The binder covers a surface of Centruroides profilin-5-like protein where several strands meet a helix and its neighbouring loops, presenting leucine, isoleucine and phenylalanine side chains among polar and positively charged ones. The binder is a nanobody of 119 residues. Every structure and outcome here is computed, and none comes from experiment.

Target sequence: MSWSQYVTRLTNIPVGQGKCIFAAFHNLSDGKCFAQEPSRSPNVSPEEIKCIKRGFNSPGILFTSGVTLKGLRFVYLTSIDNTILARKRNLGCVIIKCPKLHAVLIGIYSCNETVNNVFKQMAEIVESCNYPSI

Starting nanobody: EVQLQESGGGLVQAGGSLRLSCAASGRTSSILNVGWFRQAPGKEREFVAEIFWRNGSPYYADSVKGRFTISRDNAKNTVYLQMNSLKPEDTAVYYCAAGNLRTFSLDYWGQGTQVTVSS

Predicted structure:
Amino acid sequence: MSWSQYVTRLTNIPVGQGKCIFAAFHNLSDGKCFAQEPSRSPNVSPEEIKCIKRGFNSPGILFTSGVTLKGLRFVYLTSIDNTILARKRNLGCVIIKCPKLHAVLIGIYSCNETVNNVFKQMAEIVESCNYPSI
Amino acid sequence: EVQLQESGGGLVQAGGSLRLSCAASGRTSSILNVGWFRQAPGKEREFVAEIFWRNGSPYYADSVKGRFTISRDNAKNTVYLQMNSLKPEDTAVYYCAAGNLRTFSLDYWGQGTQVTVSS
């Protein structure tokens, strides 16, 4: 299954079942996107990924910096294992590190979803990912 | 484990108010978040509101913003849903649920409490 098919799956989940409005894979080494949906949406920048990478190593800094995605600053909520959670008004995000890929999976969801269902859908994809770094 | 008990449901006229309670007991330190969900007859269960356990950060579905307020009493391990300006379309069974801190799954559910809003 292609990386595009994974991010498309997350955006095609029915509302209320863990649907993302945006999903993307980024390489942790250079911060570049290698799949996203919607494909024509603004990207999460390599600099934003660099900040996320530092946040995984030192979560305390995220209380000050927040989590910025596509120029939108989300208020940091918590980190557990390879996962960062953050919120902004009517949006939330889940960011899961994919160690085997040397990558992160990013999901942004609207207020009609629970973080719990969004995480479940994203975690299933991370578990399915068996590929080395791109 | 965690046990949840809802209370405060009832019959109310449109424009009225109700306050629902969700009392948590057991290993409450294992809670990530507590959410309120509702299910009307013939419809799918839908998200209403949630609050993160440790920092009290609230989040609301569009349909209830400005009318409903979620809060937590730390001393009582109880989450409240203040429902104002109630409408007939708010009629449903309301459930509270708690997310497991380690799995993020909504592992713990209450039995539900009926809210009926008459026109």

Numbering runs sequentially along each chain and follows no antibody scheme. A script chooses the replacements and applies them to the running best, initially the starting nanobody.

The first design makes Glu50Val in the binder's CDR2, where the glutamate forms a salt bridge with target Arg87. It comes out behind in the prediction. No reliable pose emerges, plausibly because the short, neutral valine cannot pair with the arginine.

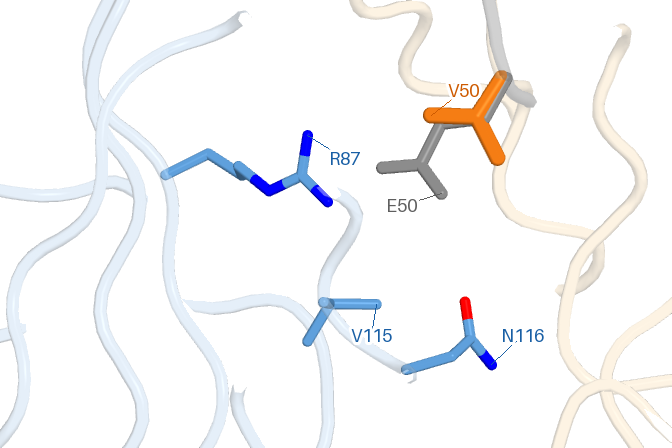
Glu50Val is laid onto the earlier pose near target Arg87, with the old side chain gray, the new one orange and target residues blue. These views use one predicted model apiece and draw its polar contacts as dashes; the text counts only contacts that most of the models share.

Asn33Phe replaces a CDR1 residue that hydrogen-bonds to Asn116 on the target helix. By the model, this design is less likely to bind. Its placement is uncertain, and the likely cost is trading a small hydrogen-bonding amide for a bulky nonpolar ring.

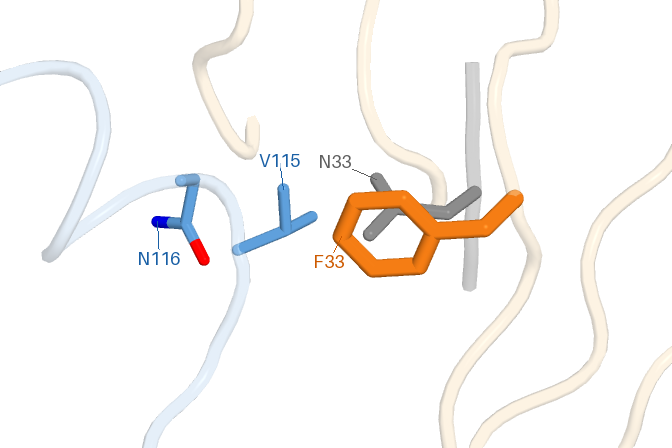
Asn33Phe is shown with target Val115 and Asn116.

In CDR2, Asn55Asp alters a residue that only grazes target Leu77. The design comes out ahead in the prediction and becomes the running best. Aspartate grazes Leu77 too, but elsewhere binder Phe47 gains target Asn112 and Glu113, binder Phe52 exchanges target Leu85 for Arg87, and binder Asp62 leaves target Cys111. A negative charge may suit this arginine-bearing surface, though the residue's own contact does not explain the gain.

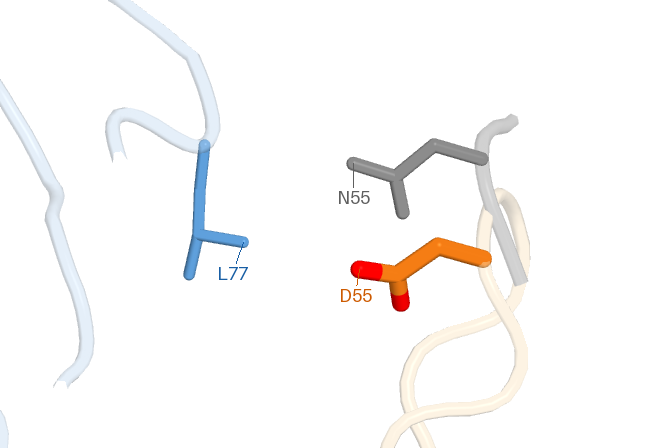
Asn55Asp is shown beside target Leu77.

Gly99Asn adds a side chain in CDR3, where glycine lightly touches target Asn116. This design falls far behind in the prediction and has no dependable pose. There may be no room for a side chain, or the loop may need glycine's backbone freedom.

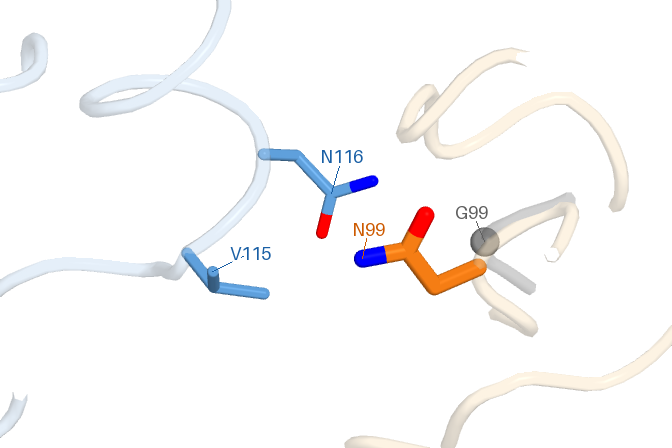
Gly99Asn appears with target Val115 and Asn116.

Leu106Tyr changes a CDR3 leucine that rests against target Asn116. The result is much less likely to bind, by the model, which cannot place it with confidence. The larger ring may crowd the start of the target helix.

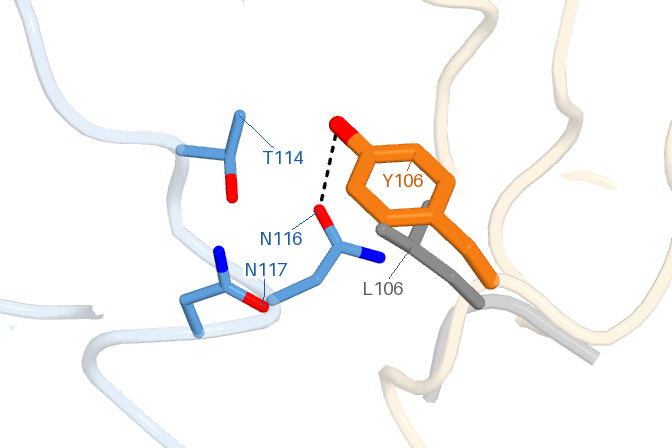
Leu106Tyr is shown with target Thr114, Asn116 and Asn117.

The next design combines Gly99Leu and Ser105Val, at CDR3 positions that both skim target Asn116. It comes out far behind in the prediction, without a settled pose. Losing the glycine could again be responsible, but the two effects cannot be separated.

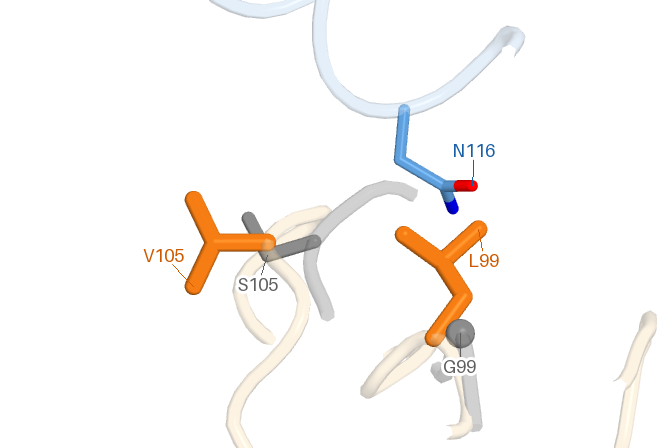
Gly99Leu and Ser105Val are laid onto the earlier pose beside target Asn116.

Arg102Glu and Phe104Gly also come together in CDR3. The arginine just reaches target Ile80, while the phenylalanine lies against target Thr78, Ile80, Thr83, Leu85 and Phe119 and hydrogen-bonds through its backbone to Asn116. By the model, the pair is far less likely to bind. No trustworthy complex results; stripping the cover from a largely hydrophobic patch is a probable cause, though the charge reversal may contribute.

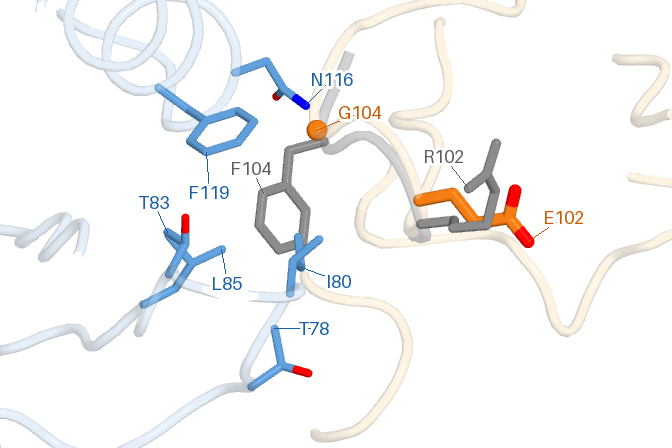
Arg102Glu and Phe104Gly appear with target Ile80, Thr83, Leu85 and Phe119.

Glu50Tyr returns to the binder's salt-bridge partner for target Arg87. The prediction puts this design far behind and leaves its position unresolved. Like valine, tyrosine lacks the negative charge, and its bulk may add a steric penalty.

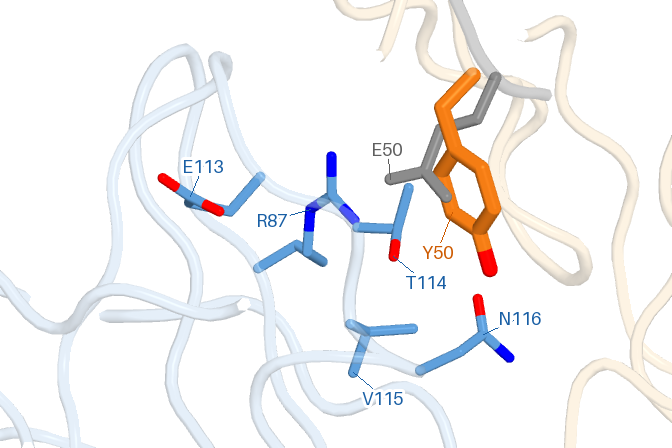
Glu50Tyr is laid onto the earlier pose near target Arg87 and Glu113 through Asn116.

Phe52Leu and Asp55Glu alter CDR2, where the phenylalanine contacts target Leu77, Arg87 and Val115 and the aspartate brushes Leu77. The design is much less likely to bind, by the model, and lacks a credible pose. Leucine may fail to span what the ring covers, although the longer glutamate cannot be excluded as a cause.

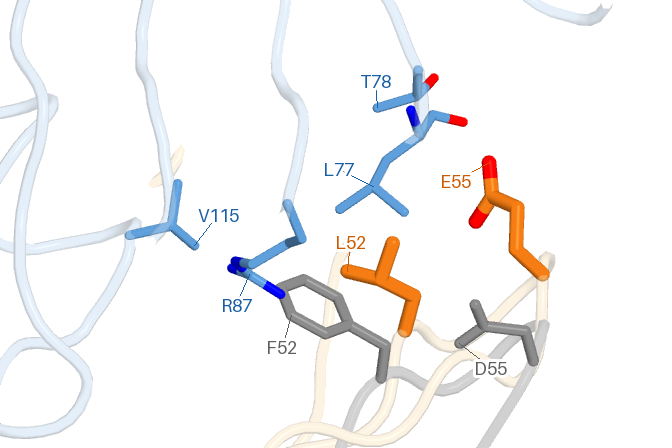
Phe52Leu and Asp55Glu are shown with target Leu77, Arg87 and Val115.

Phe104Leu replaces the CDR3 ring lying on target Thr78, Ile80, Thr83, Leu85 and Phe119. This design comes out far ahead in the prediction and is carried forward. Leucine keeps Ile80, Thr83, Phe119 and the backbone hydrogen bond to Asn116, while binder Lys65 gains a contact with target Cys111. Although leucine touches less of the patch, its smaller hydrophobic side chain may let the whole nanobody seat more comfortably.

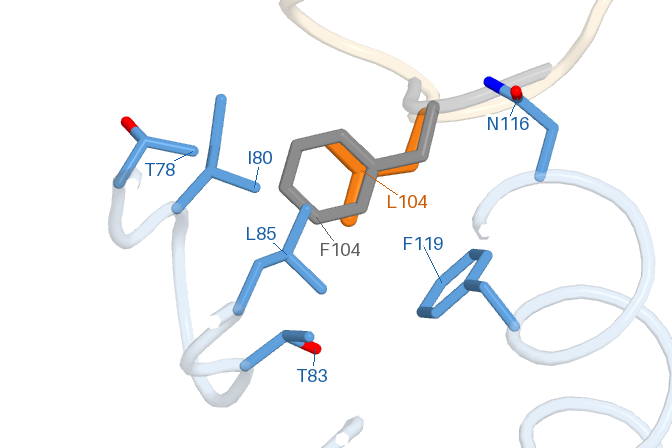
Phe104Leu is shown among target Thr78, Ile80, Thr83, Leu85 and Phe119.

Arg54Trp changes a CDR2 arginine that leans on target Phe63 and hydrogen-bonds to Thr78 and the Leu77 backbone. Binding becomes far less likely, by the model. Tryptophan makes only glancing contact with Leu77, suggesting that a rigid ring cannot reproduce arginine's reach and hydrogen bonding.

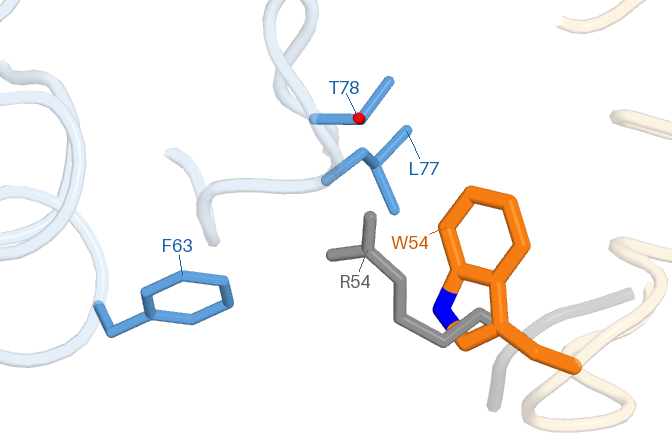
Arg54Trp appears with target Phe63, Leu77 and Thr78.

Leu104Val shortens the binder side chain that meets target Ile80, Thr83 and Phe119. The design comes out about level in the prediction, so the running best keeps leucine. Valine retains only Phe119 and the backbone bond to Asn116, which suggests that aliphatic character matters more here than the extent of contact.

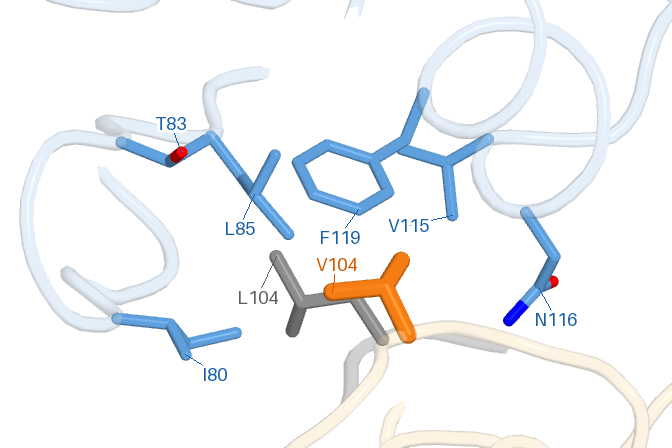
Leu104Val is shown with target Ile80, Thr83, Asn116 and Phe119.

Tyr59Met, at a CDR2 residue resting on target Arg87, is paired with Leu104Glu, at the residue covering target Ile80, Thr83 and Phe119. Together they land far behind in the prediction. Methionine touches target Arg87, Leu91, Tyr109 and Cys111, and glutamate keeps Ile80, Phe119 and the backbone bond. Binder Arg54 loses its bond to target Leu77, and binder Lys65 leaves target Cys111. A charge on the hydrophobic patch is probably costly, but this design isolates neither replacement.

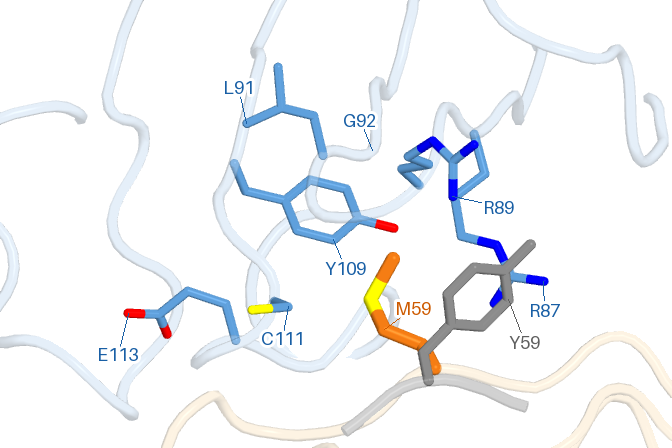
Tyr59Met is shown with target Arg87, Leu91, Tyr109 and Cys111.

Asn33Asp and Leu104Met change the CDR1 hydrogen-bond partner of target Asn116 and the same CDR3 leucine on the hydrophobic patch. By the model, this design is far less likely to bind, and no convincing arrangement is found. Aspartate's loss of a hydrogen-bond donor, methionine's greater flexibility, or both could be responsible.

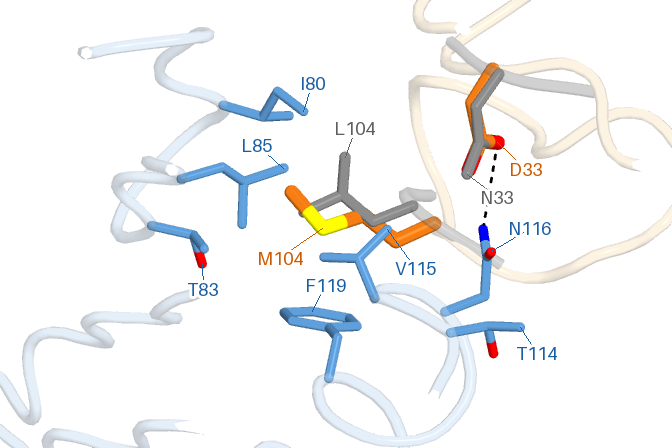
Asn33Asp and Leu104Met appear with target Ile80, Asn116 and Phe119.

Leu104Ile and Ser105Arg replace CDR3 neighbours, the first lying on target Ile80, Thr83 and Phe119 and the second scarcely meeting Asn116. The design comes out ahead in the prediction, and both replacements enter the running best. Isoleucine keeps leucine's contacts and adds target Leu85, while arginine lies against target Lys120, a packing contact between like-charged side chains. Either addition may account for the gain.

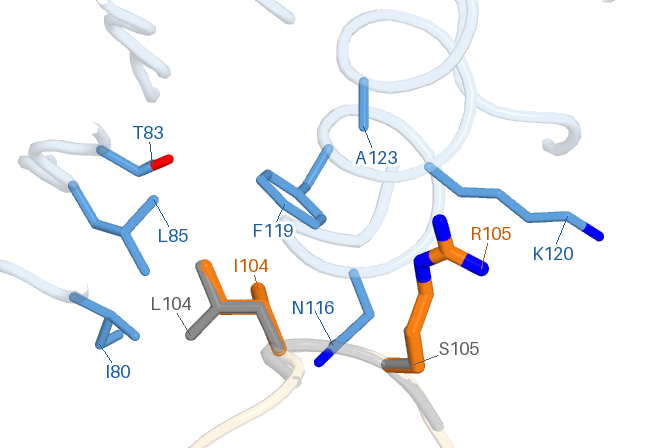
Leu104Ile and Ser105Arg are shown with target Ile80, Leu85, Phe119 and Lys120.

Ile104His puts an imidazole where the binder's isoleucine meets target Ile80, Thr83, Leu85 and Phe119. The model finds this design much less likely to bind. Histidine loses Ile80 while holding the other contacts, and its flat, polar ring is probably a poor match for the patch.

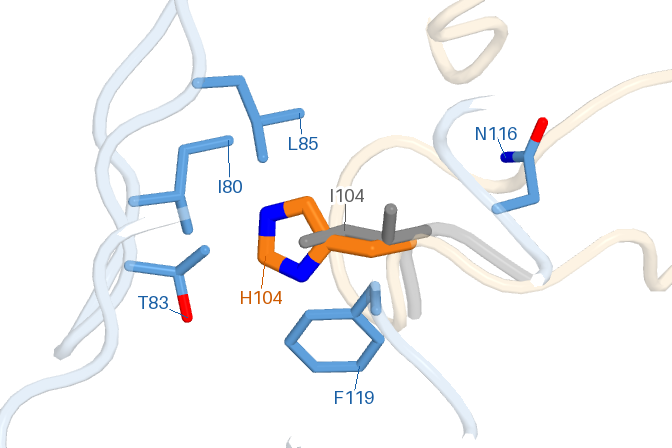
Ile104His is shown among target Ile80, Thr83, Leu85 and Phe119.

Ile104Glu replaces the same isoleucine on the same patch, with no accompanying change. It comes out far behind in the prediction, with no reliable placement. A carboxylate would have to shed water to sit among these nonpolar groups, which may also explain the earlier glutamate design.

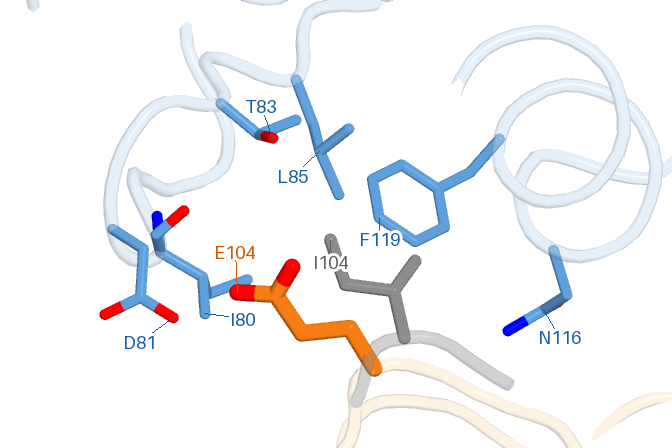
Ile104Glu is laid onto the earlier pose near target Ile80, Asp81, Leu85 and Phe119.

Leu106Gln substitutes an amide for the CDR3 leucine that sits against target Asn116. This design is far less likely to bind, by the model, and its pose is uncertain. Taken with the tyrosine result, this suggests a need for a nonpolar side chain of moderate size.

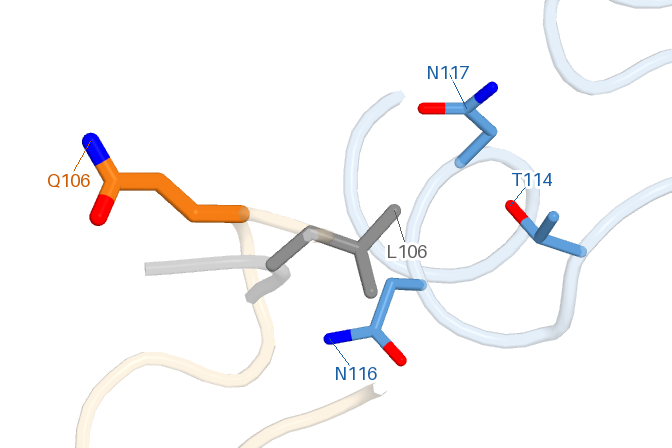
Leu106Gln appears with target Thr114, Asn116 and Asn117.

The best design overall carries Asn55Asp, Phe104Ile and Ser105Arg. It comes out far ahead of the starting nanobody in the prediction, and its interface is modelled with confidence.

Its sequence: EVQLQESGGGLVQAGGSLRLSCAASGRTSSILNVGWFRQAPGKEREFVAEIFWRDGSPYYADSVKGRFTISRDNAKNTVYLQMNSLKPEDTAVYYCAAGNLRTIRLDYWGQGTQVTVSS

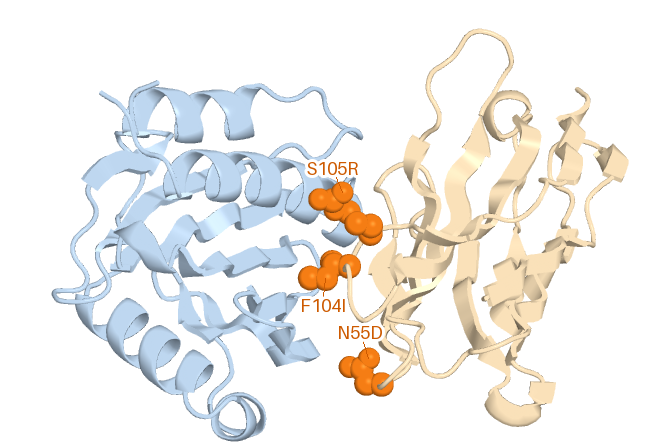
The whole complex is shown with the target pale blue, the binder pale orange and the side chains that differ from the start as orange spheres.

Against this target, the predictions favor a branched aliphatic residue at binder position 104, with its side chain on the patch formed by target Ile80, Thr83, Leu85 and Phe119 and its backbone bonded to Asn116. Phenylalanine does less well there, and histidine and glutamate do poorly. Around target Asn116, they favor keeping the binder's hydrogen-bonding Asn33, minimal Gly99 and nonpolar Leu106.

In CDR2 they favor Arg54 for hydrogen bonding to the target Leu77 backbone, aspartate at 55, and Glu50, although its early salt bridge to target Arg87 is not among the best design's contacts. Support for the binder's aromatic Phe52 and Tyr59, and for Arg105, is weaker because each changes only alongside another residue. Framework Phe37 and Phe47 cover target Thr114 but remain untested. The changes to avoid, by the model, are polar side chains on the hydrophobic patch, added bulk at binder positions 33, 99 and 106, and loss of the charged side chains at 50 and 54.